# Mutating a nanobody against a fungal NADP-binding domain protein

The target was a 6-phosphogluconate dehydrogenase NADP-binding domain-containing protein from Sclerotiniaceae, or possibly one domain of it: MSPLATVGIISIGEMGMGVAKLLIAHNYRVVTNIEGRSQDTHDRAQKSKIEPLPTDASLISQSDYILSIVPPRDALSLATRITTAFNSLSPPKSSPLYYLDLNAIAPATARSVASHISTTSPSIKFIDGGIIGGAPKLKNDTTTPNTTASIDPDL

The starting binder was a nanobody (VHH): QVQLQESGGGLVQAGGSLRLSCTASGRNASRYNMGWFRQAPGKDREFVAAILPSGETLDNAGSVKGRFTISRDNAKNTVYLQMNSLKPEDTAVYYCAAFRLHLGPFIMVNPYWGQGTQVTVSS

Structure prediction before any mutation:
Amino acid sequence: MSPLATVGIISIGEMGMGVAKLLIAHNYRVVTNIEGRSQDTHDRAQKSKIEPLPTDASLISQSDYILSIVPPRDALSLATRITTAFNSLSPPKSSPLYYLDLNAIAPATARSVASHISTTSPSIKFIDGGIIGGAPKLKNDTTTPNTTASIDPDL
Amino acid sequence: QVQLQESGGGLVQAGGSLRLSCTASGRNASRYNMGWFRQAPGKDREFVAAILPSGETLDNAGSVKGRFTISRDNAKNTVYLQMNSLKPEDTAVYYCAAFRLHLGPFIMVNPYWGQGTQVTVSS
Repeated sequence: MSPLATVGIISIGEMGMGVAKLLIAHNYRVVTNIEGRSQDTHDRAQKSKIEPLPTDASLISQSDYILSIVPPRDALSLATRITTAFNSLSPPKSSPLYYLDLNAIAPATARSVASHISTTSPSIKFIDGGIIGGAPKLKNDTTTPNTTASIDPDL
Repeated sequence: QVQLQESGGGLVQAGGSLRLSCTASGRNASRYNMGWFRQAPGKDREFVAAILPSGETLDNAGSVKGRFTISRDNAKNTVYLQMNSLKPEDTAVYYCAAFRLHLGPFIMVNPYWGQGTQVTVSS
């Protein structure tokens, strides 16, 4: 069956890996850009069925969602990286892109990220968010509590 | 729009207990997942516990396991965090949040936040 959507994740450290595994288990395609990263990083992606893509442009063009999962101090720089690549697409992206900041950032920082996106790449849909719990684990995929409370398709 | 008002913070001795409250107002406030996060000085905000409109709970299994209990009074649009066996490391500003989930039960989106209430646990 085809995936529900394609989700790009930057980065795939411990938290990003956990989120990726849970998304894949819930029938999402997960992509990332790890070009130039360590062999350990490539090995983690392969084991987890995360698809590496060669550039930010390819990541963005194929994704419905970009999840920002980085140290809070890097939240704005990642947004800048993504808006730069988004604006470089030729032809421009024809489908909506949602950008979810899932970092534990202060409200002022979240407003700065939102403002940067709205001024630089206004067609990107910014969503402030977060991750419930610690790094998700796949050992018992059912430890995520309850799926009936969770999914609101209206964004 | 959802507005959140926290109360119940304060100074407490280690081993003691404290009950935090958060009352939500606004259109459809009773339909939101509600929960508590905390932030100690110099640390990132940390998820503590959440409760769904159904009454089902999500909680942090780690540092608060077995000590904190979240509950909800839907008639009053109020959630409570009962904190027992408090430790100095529980010292933080505690924030109430009302939020939805998307892409799975572990991704919070579009949260409304309270102003926070200080909890200080002395040794």

Residues are numbered sequentially along each chain, without an antibody numbering scheme. All structures and outcomes here came from a structure prediction model, not from measurement, and real binding may differ.

The starting nanobody engaged the site mainly through its third binding loop, CDR3. Its F106, M108 and N110 formed backbone hydrogen bonds with target I132, G130 and D128, respectively, running along a target strand. Binder F106 also rested against V19, L22 and L23 on a target helix, while binder R100 formed a salt bridge with target D152.

Mutant 1. The mutations were T to V at position 57, in CDR2, and F to Y at position 106. T57 had no steady target contact, while F106 lay against the helix. The pair was predicted to stabilize the complex and became the running best. In a shifted pose, Y106 kept its backbone bond and touched target L22, I132 and P136, and binder L58 reached target I132. V57 still made no steady contact, so tyrosine seemed the likelier contributor, though it was not tested alone.

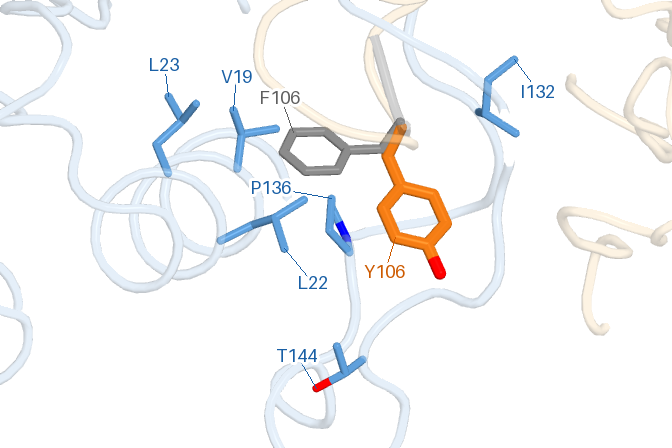
F to Y at position 106 near target L22, I132 and P136, with the old side chain gray, the new one orange and target residues blue. These views use one predicted model apiece and draw its polar contacts as dashes; a bond that most other predictions lack is treated as absent in the text.

Mutant 2. Three CDR3 mutations came together: H to I at position 102, M to P at position 108 and P to V at position 111. H102 had contacted target Y65 and L155, M108 had paired with target G130, and P111 had grazed target D128 and G129. The prediction was a strongly destabilized complex, so none was kept. No reliable pose emerged. Proline lacks a backbone NH, so at 108 it may have broken the strand pairing.

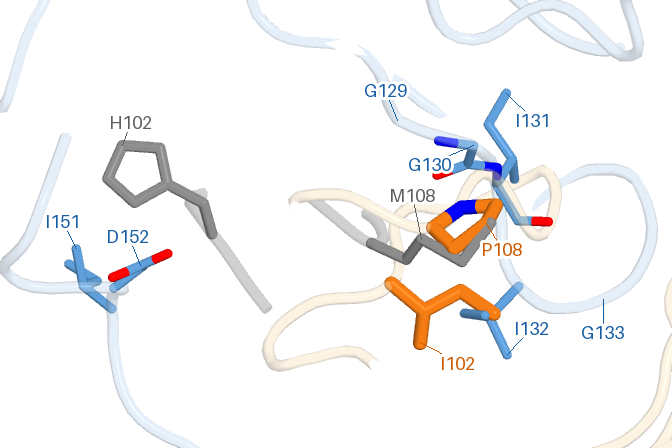
H to I at position 102 and M to P at position 108, overlaid on the earlier pose near target G130, I132 and D152.

Mutant 3. Y to L at position 106 was paired with M to R at position 108. Both old residues had bonded to the target backbone and leaned on target I132. This mutant was predicted to destabilize the complex greatly and was dropped. The model could not place it with confidence. Losing an aromatic ring or bringing charge onto a largely nonpolar surface could have been responsible.

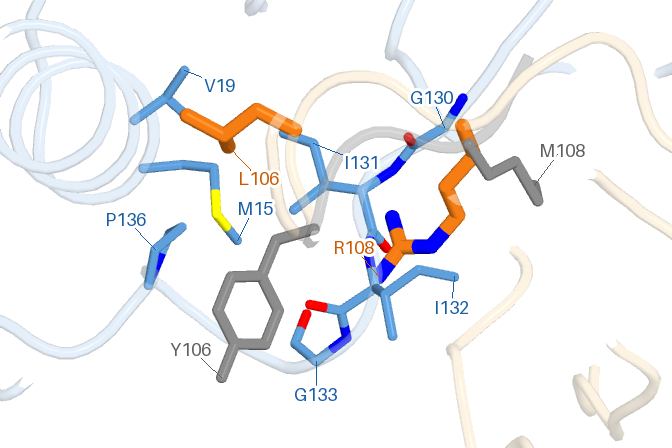
Y to L at position 106 and M to R at position 108, overlaid on the earlier pose near target G130, I132 and P136.

Mutant 4. This combined L to V at position 58, I to A at position 107 and M to P at position 108. The original residues had touched target I132, L102 and G130, respectively. Predicted stability fell sharply, and the running best stood. The pose was uncertain, but proline again threatened the backbone pairing, and alanine offered much less hydrophobic surface than isoleucine.

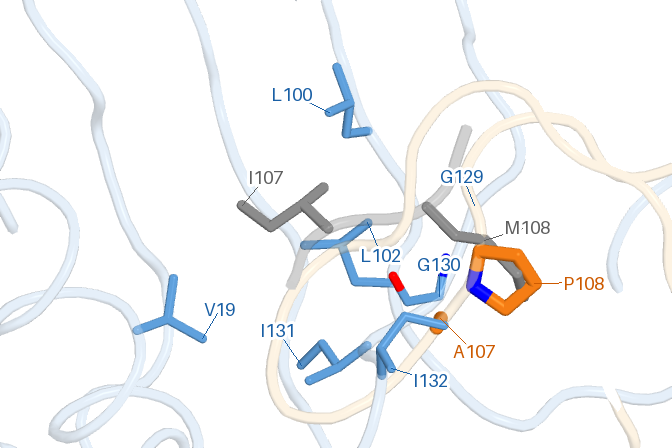
I to A at position 107 and M to P at position 108, overlaid on the earlier pose near target L102 and G130.

Mutant 5. Y to F at position 106 restored the starting residue, alongside I to F at position 107. Y106 had touched target L22, I132 and P136, and I107 had touched target L102. The combination was predicted to destabilize the complex severely and was discarded. F106 met target L22 and H26 but not P136, while F107 reached target V19, L102 and I131. The broader contact at 107 did not rescue the mutant, perhaps because a rigid ring fitted poorly between helix and strand.

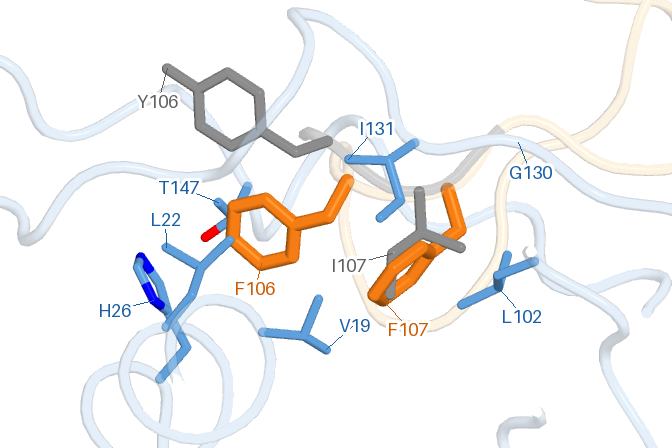
Y to F at position 106 and I to F at position 107, with target V19, L22, H26 and L102.

Mutant 6. Next came L to I at position 101 and P to R at position 111. L101 had shared a backbone bond with target D152, and P111 had only brushed the strand. A large destabilization was predicted, and neither was retained. R111 gained a salt bridge with target D128, but I101 merely skimmed target S150, and the shifted pose separated binder F47 from target G133 and binder L58 from target I132. These losses apparently outweighed the new charge pair.

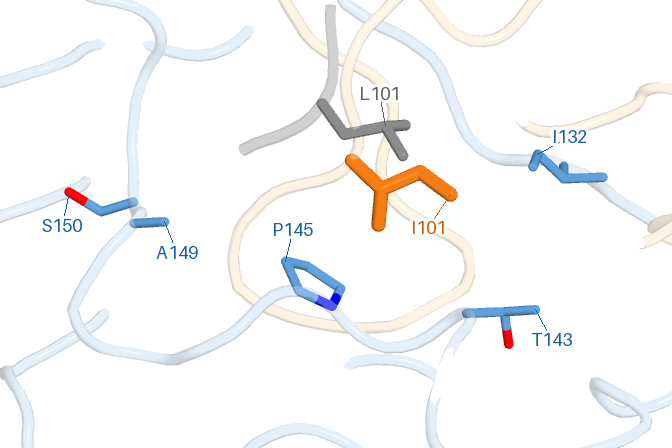
L to I at position 101, with target P145, A149 and S150.

Mutant 7. V to I at position 109 accompanied N to S at position 110. V109 had rested on target I127, and N110 had paired with the backbone of target D128. Together they were predicted to stabilize the complex, giving a new running best. S110 kept the backbone bond, and I109 met target P153. The pose moved, bringing binder R31 and N33 to target N146 and binder L52 to target P145, although the R100 salt bridge and the L58 contact were lost. Engaging this target loop may have more than repaid those losses.

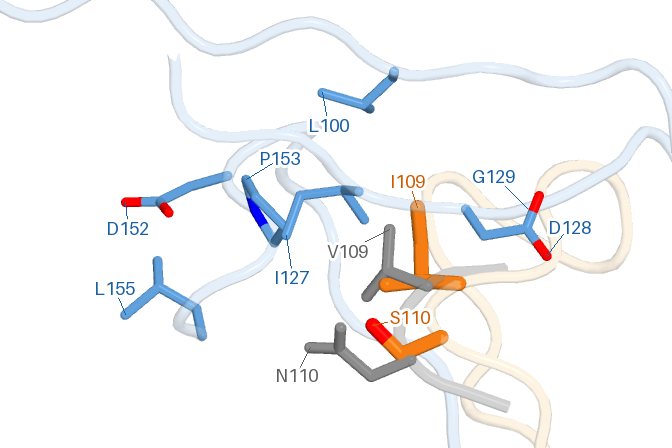
V to I at position 109 and N to S at position 110, with target I127, D128 and P153.

Mutant 8. The mutations were S to N at position 54, H to I at position 102 and P to V at position 111. S54 had grazed target P145, H102 now contacted target T148, S150 and P153, and P111 had scarcely met the strand. The complex was predicted to be more stable, and all three were carried forward. N54 remained peripheral, I102 lay against target I151, and V111 formed a backbone bond with target D128, plausibly helped by the removal of proline's constraints. Binder framework residues Q39 and R45 gained contacts at target N103, A104 and A106, while Y106 left target L22. The mutations at 102 and 111 had also appeared in mutant 2, which pointed to proline at 108 as the problem there, although the backgrounds differed.

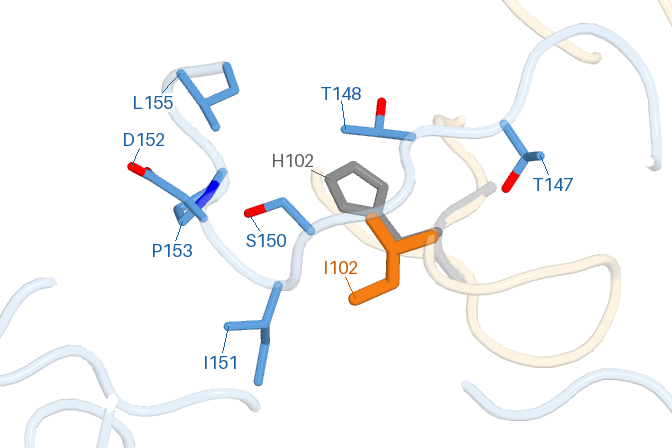
H to I at position 102, with target T148, S150, I151 and P153.

Mutant 9. L to F at position 101 came with I to L at position 102. L101 had hydrogen-bonded to target T147 and T148, and I102 had touched target I151. This pair was predicted to destabilize the complex and was set aside. Both new residues reached additional partners, but binder R100, L103 and P105 lost contacts with target T148, S150 and T144, respectively. Accommodating the new shapes may have disturbed their neighbors.

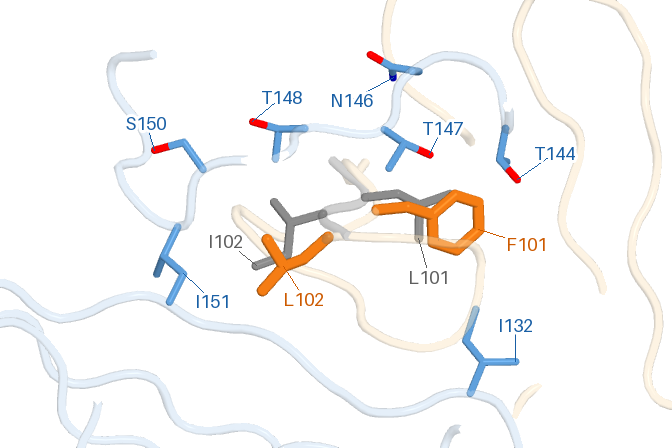
L to F at position 101 and I to L at position 102, with target T144, T147, T148 and I151.

Mutant 10. This mutant carried L to H at position 101 and G to T at position 104. Both old residues had hydrogen-bonded to target T147 through their backbones. The model predicted a far less stable complex, leaving the running best unchanged. The binder shifted, with H101 finding no steady partner and T104 meeting target L22 and L23. Salt bridges formed elsewhere, but the bonds to target N146 disappeared. The earlier arrangement may have depended on leucine's packing, glycine's flexibility or both.

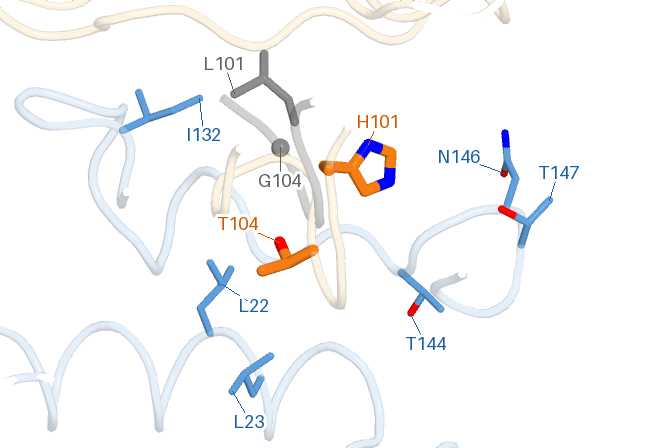
L to H at position 101 and G to T at position 104, with target L22, L23 and T147.

Mutant 11. L to S at position 58 joined L to N at position 103. L58 now hardly reached target I132, whereas L103 sat among target L22, L23, H26, A149 and S150 and bonded to target T148. The mutations were predicted to destabilize the complex heavily and were not kept. Binder N103 retained only target L22, and S58 had no steady contact. Losing a hydrophobic bridge between the target's helix and loop was the likelier cause.

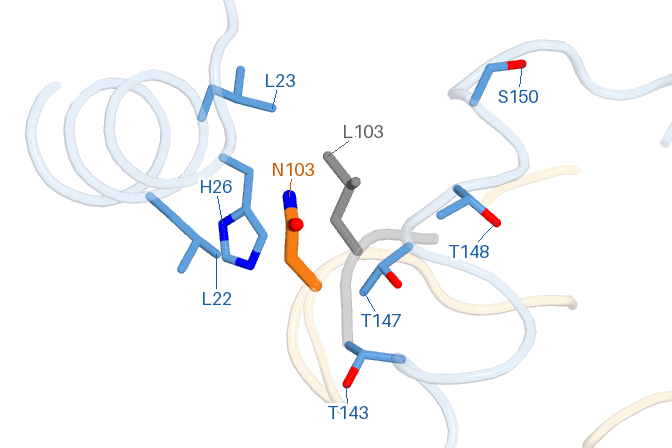
L to N at position 103, with target L22, L23, H26 and S150.

Mutant 12. Y to D at position 106 was combined with S to R at position 110. Y106 had lain on target P136 and bonded to the backbones of target I132 and K137, while S110 had paired with target D128. A steep loss of predicted stability ruled the pair out. With no dependable pose, the cause was unclear, though aspartate would poorly replace a ring resting on proline.

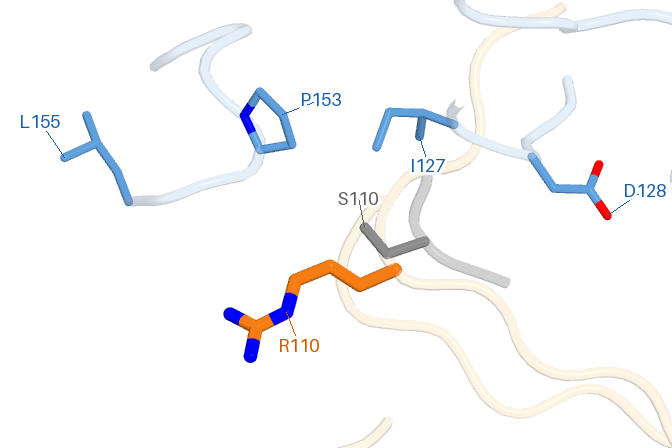
S to R at position 110, overlaid on the earlier pose near target I127, D128 and P153.

Mutant 13. Here the mutations were L to R at position 101 and Y to V at position 106, replacing side chains that had rested on target T147 and P136. They were predicted to destabilize the complex greatly and were dropped. R101 had no steady contact, and V106 kept its backbone bond but touched target L22 instead of P136 and K137. Binder contacts with target P145 and N146 were also lost, suggesting that strand pairing alone could not hold that loop.

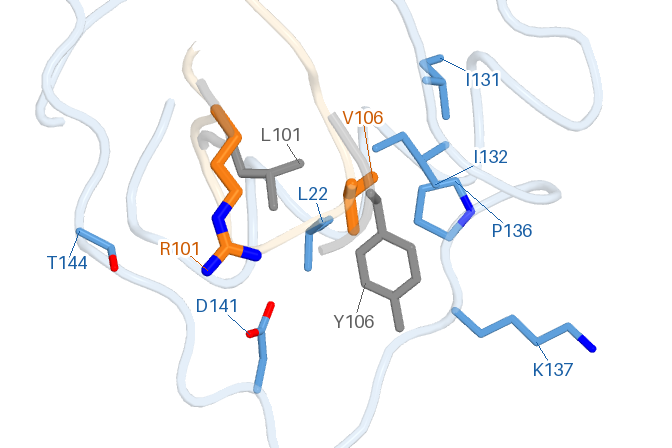
L to R at position 101 and Y to V at position 106, with target L22, I132 and P136.

Mutant 14. Y to W at position 106 was tried with V to R at position 111. Y106 had reached target P136 and K137, and V111 had paired with target D128. The predicted complex was much less stable, so the running best stayed. W106 touched target L22, H26 and P136 but lacked the bond to target K137. R111 traded backbone pairing with target D128 for a salt bridge. A larger ring and a charge pair apparently could not replace the lost hydrogen bonds.

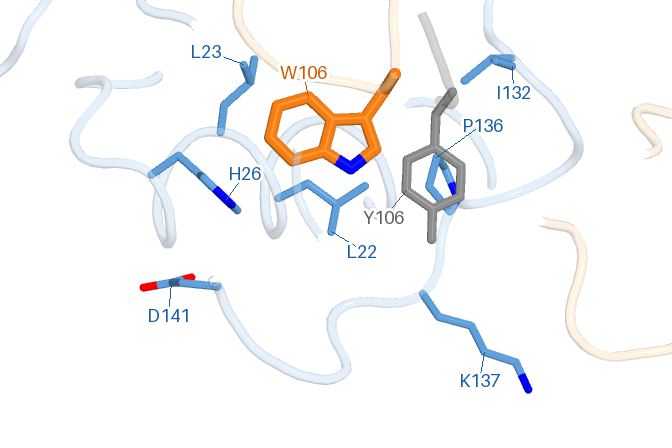
Y to W at position 106, with target L22, H26, P136 and K137.

Mutant 15. This combined E to Q at position 56, Y to S at position 106 and S to E at position 110. E56 had only skimmed target P145, while the other two had bonded to target I132 and D128. Strong destabilization was predicted, and the set was discarded. No trustworthy pose was found. Serine may have been too short to reach target P136, and glutamate may have been repelled by target D128.

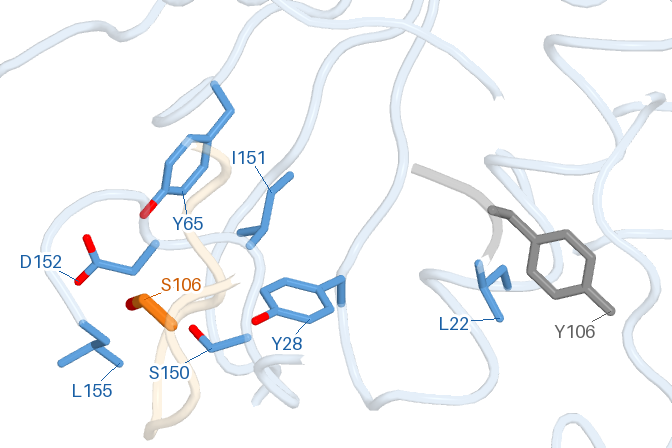
Y to S at position 106, overlaid on the earlier pose, with target L22, Y28 and Y65.

Mutant 16. Y to Q at position 106 came with M to S at position 108. Y106 had covered target P136, and M108 had lain across target G129 and G130. The pair was predicted to destabilize the complex severely and was not adopted. Its placement was unresolved, but both polar replacements probably gave up useful nonpolar packing.

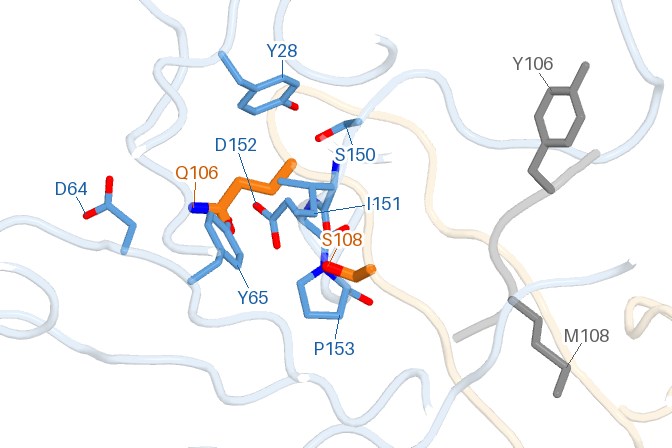
Y to Q at position 106 and M to S at position 108, overlaid on the earlier pose, with target Y28, Y65 and I151.

Mutant 17. I to N at position 102 accompanied Y to D at position 106. The old side chains had touched target I151 and P136, respectively. Predicted stability dropped far below that of the running best. The model settled on no clear pose, though polar groups plausibly suited neither nonpolar partner.

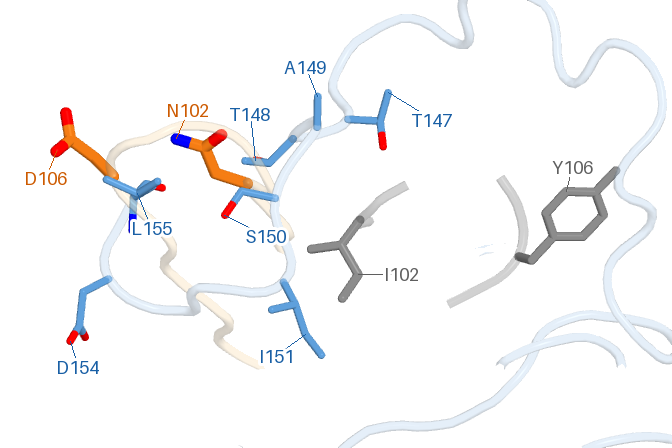
I to N at position 102 and Y to D at position 106, overlaid on the earlier pose, with target T148, S150 and I151.

The best design overall was mutant 8, which included the mutations of mutants 1 and 7 and was predicted to form a far more stable complex than the start, with a confidently modelled interface: QVQLQESGGGLVQAGGSLRLSCTASGRNASRYNMGWFRQAPGKDREFVAAILPNGEVLDNAGSVKGRFTISRDNAKNTVYLQMNSLKPEDTAVYYCAAFRLILGPYIMISVYWGQGTQVTVSS

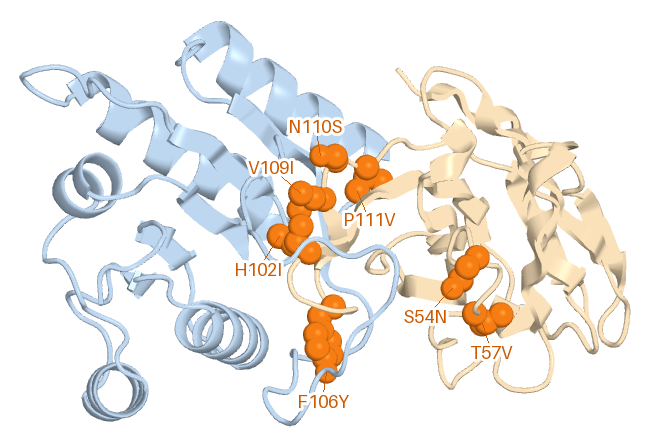
The whole final complex, with the target pale blue, the binder pale orange and side chains that differ from the start as orange spheres.

For this target, the predictions favored a CDR3 that paired its backbone with two stretches. Binder positions 106, 108, 110 and 111 ran along target D128 to I132, while 101, 103 and 104 held target T147 and T148. Around this core, CDR1 and CDR2 met target P145 and N146, and the framework met target N103 to P107.

The favored side chains were mostly hydrophobic: leucine at 101, leucine at 103 between helix and loop, isoleucine at 102, 107 and 109, methionine at 108 over the strand's glycines, and valine at 111. Glycine at 104 and serine at 110 kept those positions small. Tyrosine at 106 offered both a ring for target P136 and a hydrogen bond to the backbone of target K137.

The predictions argued against proline at 108, polar replacements at the hydrophobic positions, phenylalanine at 101 or 107, and replacing Y106. Arginine at 111 appeared only in much poorer mutants despite its salt bridge. Because every mutant carried several mutations, these preferences for individual positions remain inferences.